Q: What surface of the target does this binder cover?

A: A mostly helical face of a YdeI/OmpD-associated family protein from Sphingomonadales, where alanines, leucines and phenylalanines lie among charged residues. The binder is a nanobody.

Q: The target sequence is: MTANAADPDFRHDTPDLFTAAFDGDPALKARWDALTDLSRNEYICWVTSANQQATVDKRFARLAEEVLEGKRRPCCWPGCPHRRETARNFIAP

The starting nanobody is: EVQLVESGGGLVQTGDSLRLSCAASGSSLSTGIRAWFRQAPGKQRELVARVFLSGLTNYADFAKVRFTISRDTAKQTVYLQMSSLRPEDTAVYYCAVILLSGAYWGQGTQVTVSS

Co-folded model of the target and the binder:
Amino acid sequence: MTANAADPDFRHDTPDLFTAAFDGDPALKARWDALTDLSRNEYICWVTSANQQATVDKRFARLAEEVLEGKRRPCCWPGCPHRRETARNFIAP
Amino acid sequence: EVQLVESGGGLVQTGDSLRLSCAASGSSLSTGIRAWFRQAPGKQRELVARVFLSGLTNYADFAKVRFTISRDTAKQTVYLQMSSLRPEDTAVYYCAVILLSGAYWGQGTQVTVSS
Repeated sequence: MTANAADPDFRHDTPDLFTAAFDGDPALKARWDALTDLSRNEYICWVTSANQQATVDKRFARLAEEVLEGKRRPCCWPGCPHRRETARNFIAP
Repeated sequence: EVQLVESGGGLVQTGDSLRLSCAASGSSLSTGIRAWFRQAPGKQRELVARVFLSGLTNYADFAKVRFTISRDTAKQTVYLQMSSLRPEDTAVYYCAVILLSGAYWGQGTQVTVSS
């Protein structure tokens, strides 16, 4: 089993379900679109990294709350593992 | 699956108050955002109020002063208290549970506010 190399420029594609949810919520969409690519990546990674659908749904609900409050990254999230610099030192690009 | 049943709509006069209820069943309500939307004839459905998992609330501008959303978690029921009703508030009111995968909607309850 081979792990992909960490890449500080890595960005998740925005899932179609996120796009559909934001299209139905103009206030949330406006705040989401105002985020940086990095901020959006952190939220996408955090939500999609959950193993259970209930956790995915809970994290998405919290994403909506936090983004509407003006937050730029998930609370207590250590960061997207696809971007972590410590993993890059071990895994060549 | 989630099933939502709205109640409490009706015909009222300008200035009246009205409390809508939304009972949920068969759902994992601990994971979704509970919300009220409304749709007047010929208009798009619009958010009225929502309550997040934390208990924090968010309101559309027109609703901030006159409407209050609240939740009774033990009954899996969400309420919309509407005060100082105006003819412009006439609409079908829908409750919803919003998840990433989509939304579950009730069938709606009509609120009609006469002059």

How should I read the results?

A: The structures are computed, and every verdict on binding is a prediction drawn from a modelled interface, with nothing measured. Numbering runs sequentially along each chain rather than following an antibody scheme.

Q: The first round is I33Y in CDR1, where the isoleucine rests on the target's A61. What happens?

A: The predicted effect is positive, making this the running best. Tyrosine keeps that contact, while the binder's R50 reaches the target's L68 and the binder's L53 loses its packing. These shifts don't clearly explain the gain.

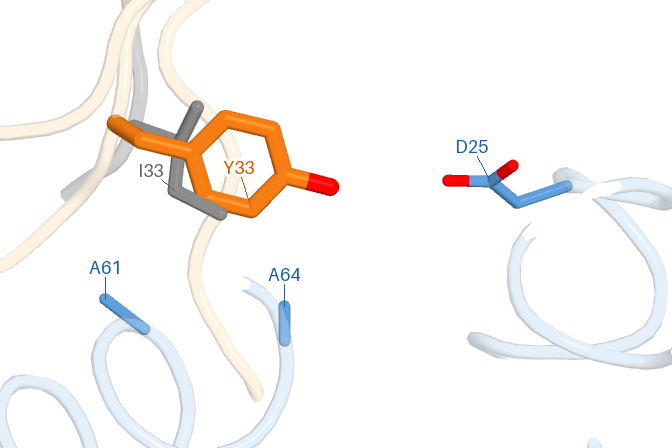
I33Y, with the old side chain gray, the new one orange, and target residues D25, A61 and A64 blue. Here and below, any dashes link polar atoms that lie close in one sampled model; a bond that most other predictions lack is treated as absent in the text.

Q: In CDR2, F52 lies against the target's A64, E65 and L68. What about F52Y?

A: Its predicted effect is strongly negative, and no reliable pose emerges. Perhaps this snug site cannot accommodate the added hydroxyl.

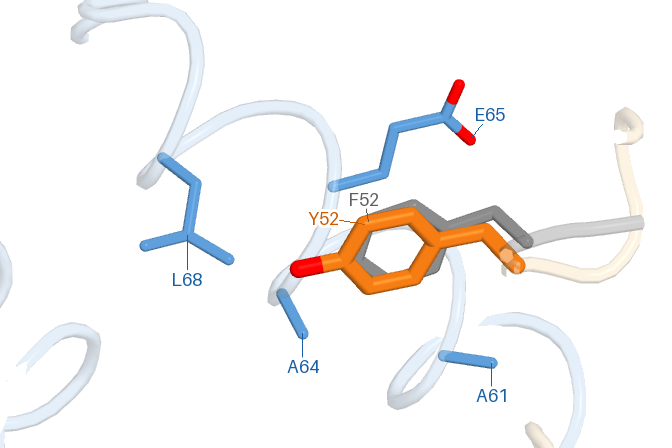
F52Y beside target residues A64, E65 and L68.

Q: L100 in CDR3 touches the target's L17, F18 and F60, and its backbone hydrogen-bonds to D57. How does L100N fare?

A: The predicted effect is sharply negative. Asparagine keeps the backbone bond and meets the target's F18, V56, D57 and F60, but burying a polar amide in this greasy pocket is probably costly.

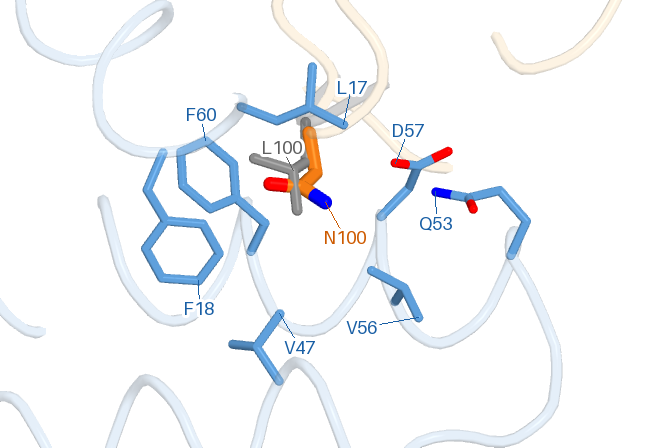
L100N among target residues F18, V56, D57 and F60.

Q: And L100F, replacing that same leucine?

A: Negative, by the prediction. The ring keeps the leucine's contacts and extends to the target's P15, V47 and V56. It may crowd the pocket, so touching more need not mean fitting better.

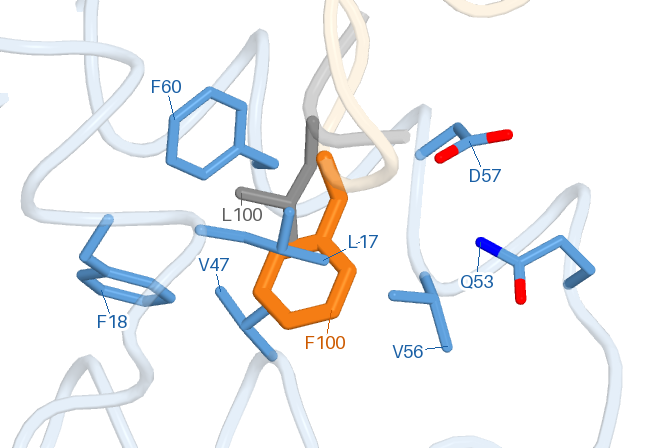
L100F among target residues L17, F18, V47 and F60.

Q: What does L100V do there?

A: It has a positive predicted effect and is carried forward. Valine touches just the target's F18 and F60, but the binder's T31, F37 and I98 gain contacts with the target's D57, D25 and A21, respectively. A compact hydrophobic side chain may let the surrounding surface settle closer.

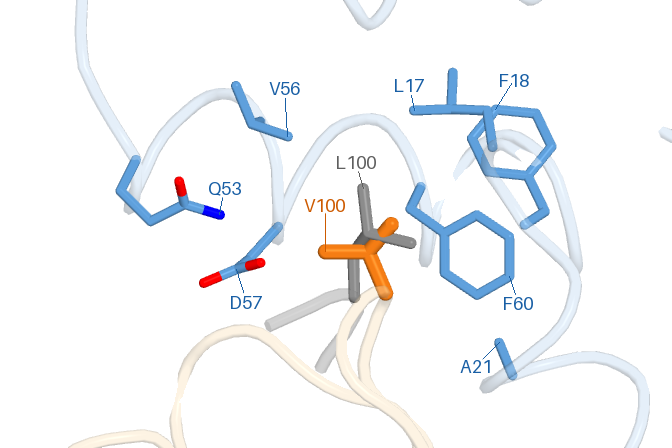
L100V near target residues F18, A21 and F60.

Q: L56 in CDR2 leans on the target's E65 and E69. Does L56I matter?

A: The predicted effect is about neutral, so leucine stays. Isoleucine touches only E65, suggesting that the E69 contact contributes little.

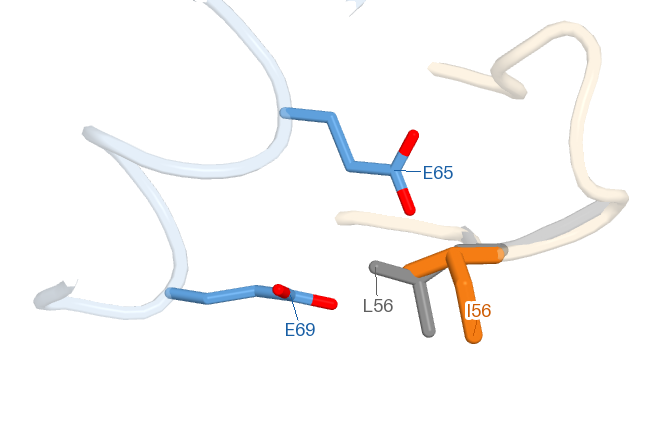
L56I beside target residues E65 and E69.

Q: G102 in CDR3 grazes the target's A20 and A21. What follows from G102I?

A: A large negative effect is predicted. Isoleucine finds no stable contact. Despite new backbone bonds elsewhere, the target's D25 loses its contact with the binder's F37 and a hydrogen bond that the binder's Y33 makes in the running best. The loop may need glycine's flexibility.

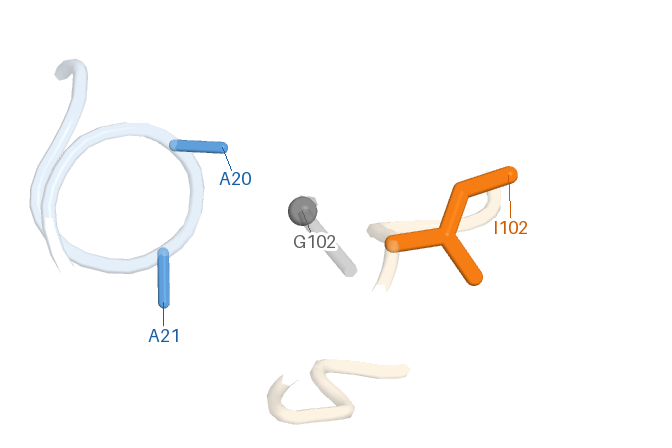
G102I near target residues A20 and A21.

Q: Next come L56G, V100L and S101G together. Beforehand, the leucine touches the target's E65 and E69, the valine meets F18 and F60, and the serine skims A20. The result?

A: The predicted effect is positive, and all three enter the running best. G56 only brushes the target's E65, L100 contacts the target's L17, F18 and F60, and G101 forms a backbone-to-backbone hydrogen bond with that L17. Glycine may let the loop approach closely, though no single mutation can take the credit.

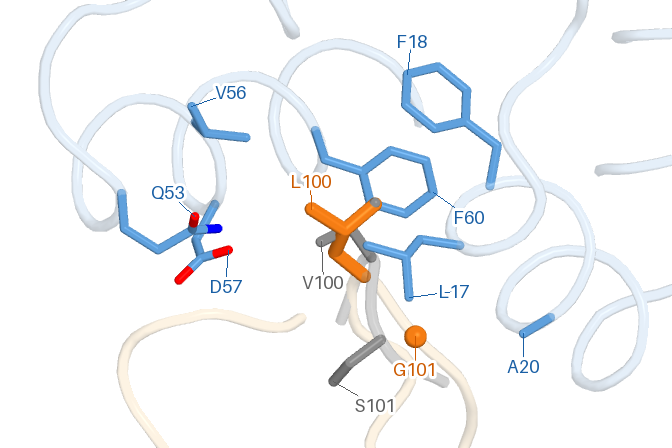
V100L and S101G with target residues L17, F18, A20 and F60.

Q: Now the binder's T31 touches the target's D57, Y33 bonds to the target's D25 while resting on L28 and A64, and G101 has its backbone bond. What of T31G, Y33M and G101Y?

A: Together their predicted effect is strongly negative. The pose shifts, G31 and M33 hardly reach the target, and Y101 lies against the target's L17 without the backbone bond. Losing both hydrogen bonds is a plausible cause.

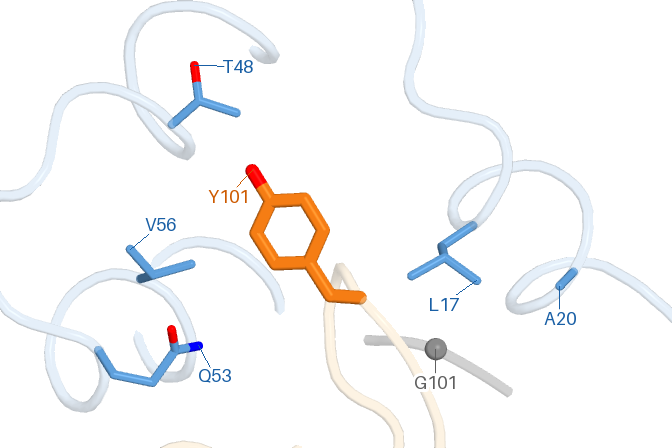
G101Y with target residues L17, A20 and Q53.

Q: L53 in CDR2 sits just within reach of the target's A61. How about L53R?

A: Essentially no change is predicted, and it isn't kept. Arginine lies against the target's K58, where repulsion between like charges may offset the added packing.

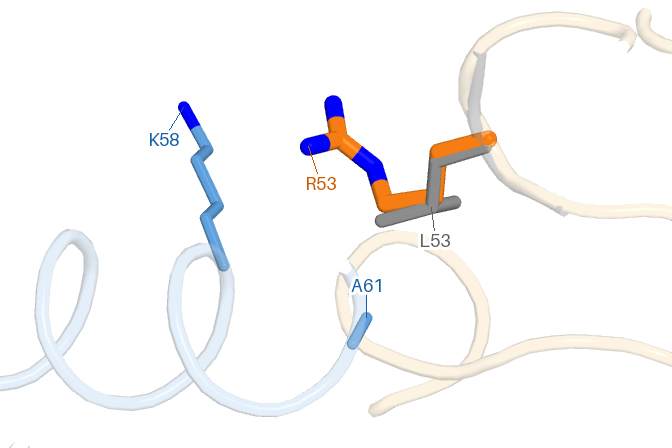
L53R beside target residues K58 and A61.

Q: Back at L100, seated against the target's L17, F18 and F60, what does L100W do?

A: The predicted effect is heavily negative. Tryptophan adds the target's V47, V56 and D57 but loses F18. It is probably too bulky to sit as leucine does.

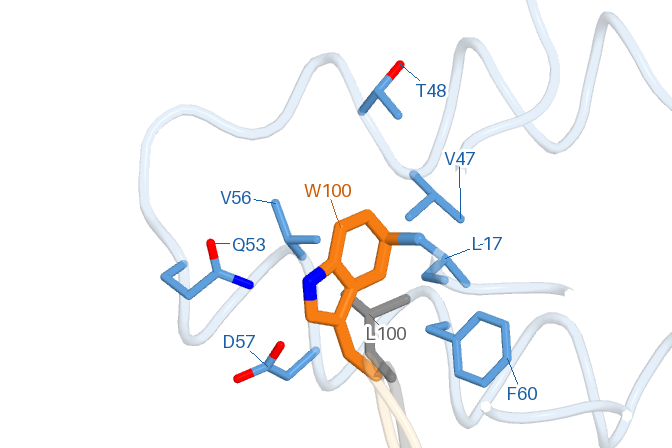
L100W among target residues L17, V47, V56 and F60.

Q: The next round combines G56Y, I98Q and G102S. The first glycine skims the target's E65, the isoleucine covers A21 and G24, and the second glycine skims A20 and A21. How does it go?

A: The combination has a large negative predicted effect. Y56 reaches the target's E65 and E69, but neither Q98 nor S102 holds a contact, and the binder's Y33 and F37 let go of the target's D25. The resemblance to G102I suggests a disturbed CDR3, although the mutations aren't separated.

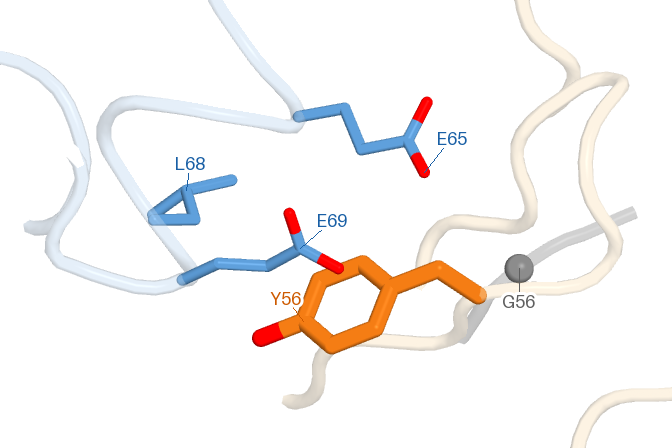
G56Y beside target residues E65, L68 and E69.

Q: N58 in CDR2 touches the target's L68. And N58D?

A: It comes out roughly neutral in the prediction, so asparagine remains. Aspartate scarcely meets L68, which suggests this contact is a minor one.

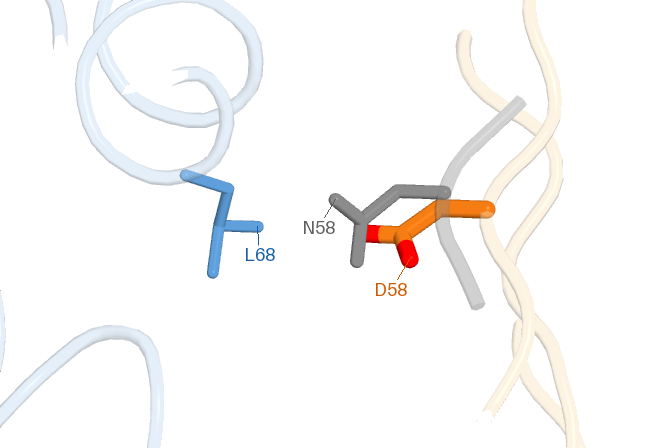
N58D next to target residue L68.

Q: What about T31N, where the threonine rests on the target's D57?

A: The predicted effect is neutral, and the running best stands. Asparagine adds a hydrogen bond to D57, but that may merely replace bonds to water.

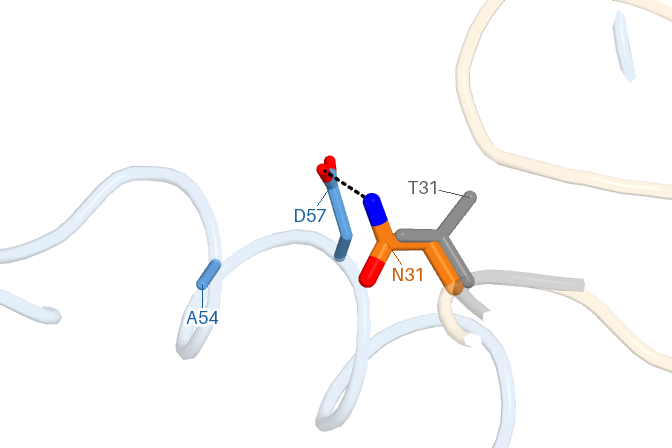
T31N near target residues A54 and D57.

Q: F52 still covers the target's A64, E65 and L68. What happens with F52W?

A: Here the predicted effect is negative. Tryptophan touches the same residues, while contacts shift around the binder's L53 and I98. Taken with F52Y, this suggests a site sized for phenylalanine.

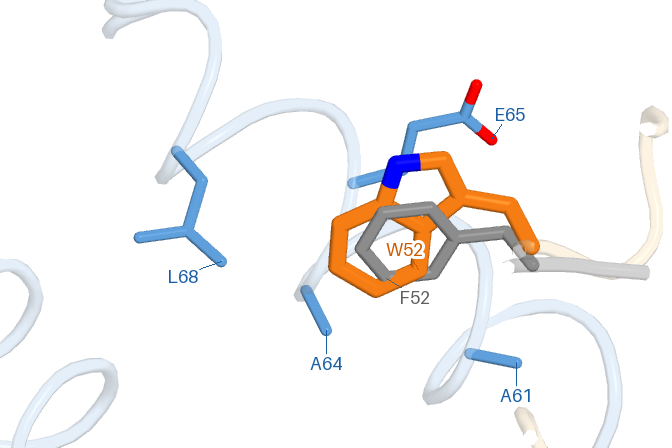
F52W against target residues A64, E65 and L68.

Q: T31G, Y33P and G101R replace the residues that meet the target's D57, its D25, L28 and A64, and its L17 backbone, respectively. What is the outcome?

A: A strongly negative predicted effect. The binder shifts, with G31 making only glancing contact, P33 on the target's A61 and R101 on the target's Q53. The lost bonds to D25 and L17 may again be responsible.

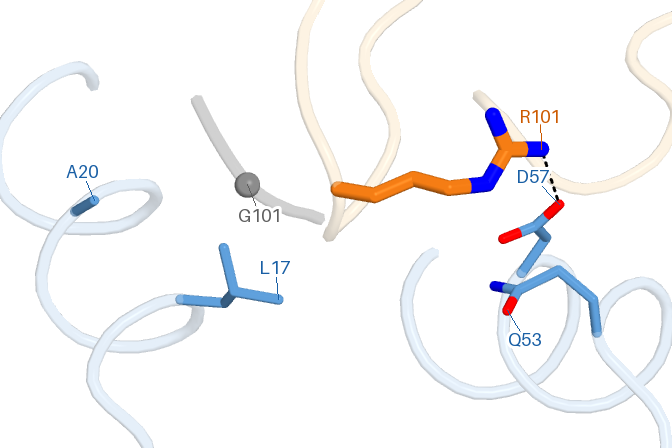
G101R with target residues L17, Q53 and D57.

Q: And T31P, Y33M and G101Y, starting from those same contacts?

A: The predicted effect is also strongly negative. P31 meets the target's K58, M33 grazes the target's A61, and Y101 lies on the target's L17 and Q53. All three combinations at these positions remove the same hydrogen bonds, so which loss matters more is unresolved.

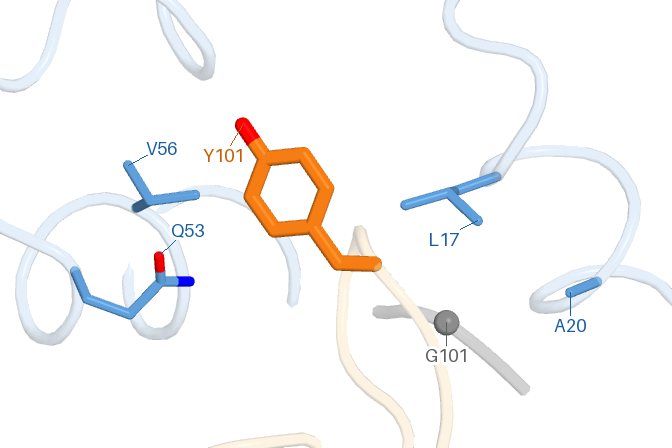
G101Y with target residues L17, Q53 and V56.

Q: S54 in CDR2 hydrogen-bonds to the target's E65. What does S54D bring?

A: Little predicted change, and serine is retained. Aspartate loses the bond and puts a negative charge near E65, so the contacts don't explain this tolerance.

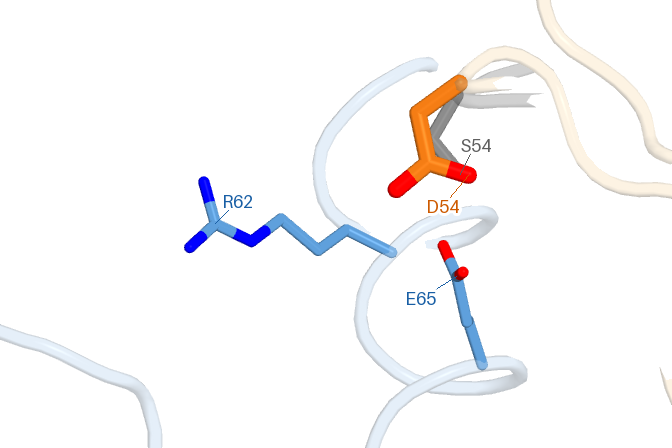
S54D near target residues R62 and E65.

Q: R50 in CDR2 forms a salt bridge with the target's D25 and touches L68. How does R50S fare?

A: The predicted effect is severely negative, with no dependable pose. Serine has neither arginine's charge nor its reach, so the mutation probably removes an anchor.

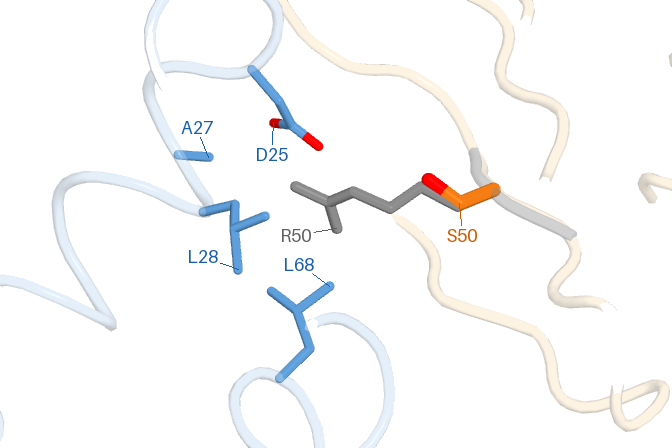
R50S laid onto the earlier design's pose, with target residues D25, L28 and L68.

Q: Which design is best overall?

A: The one from round eight, carrying I33Y, L56G and S101G, with leucine restored at position 100. Its modelled interface is confident, and the predicted effect relative to the start is strongly positive.

Its sequence is: EVQLVESGGGLVQTGDSLRLSCAASGSSLSTGYRAWFRQAPGKQRELVARVFLSGGTNYADFAKVRFTISRDTAKQTVYLQMSSLRPEDTAVYYCAVILLGGAYWGQGTQVTVSS

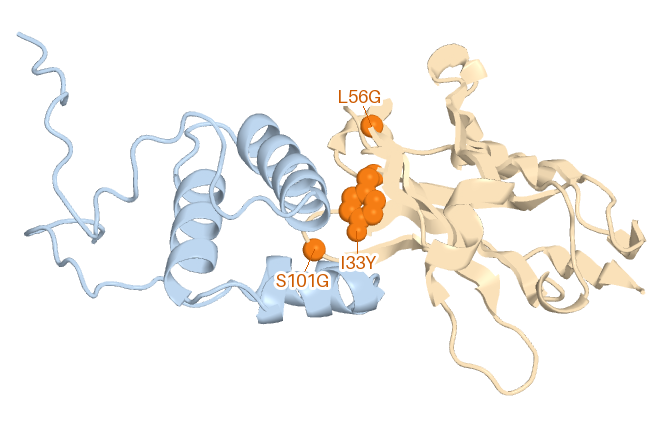
The final complex, with the target pale blue, the binder pale orange, and side chains that differ from the start as orange spheres.

Q: So what does this target want from a binder?

A: The predictions favor surrounding the target's D25 with the binder's R50 for a salt bridge, Y33 for a hydrogen bond and F37 for packing. They favor phenylalanine at binder position 52, against the target's A64, E65 and L68, and valine or leucine at binder position 100, against the target's F18 and F60. The favored CDR3 also has hydrophobic I98 and glycines at 101 and 102, though the evidence for 98 and 101 comes only from combined mutations.

Binder positions 31, 53, 54, 56 and 58 each tolerate the single mutation tried, without predicted benefit. What the predictions disfavor is a polar or aromatic residue at 100, a larger aromatic at 52, bulk at 102, and the loss of arginine at 50.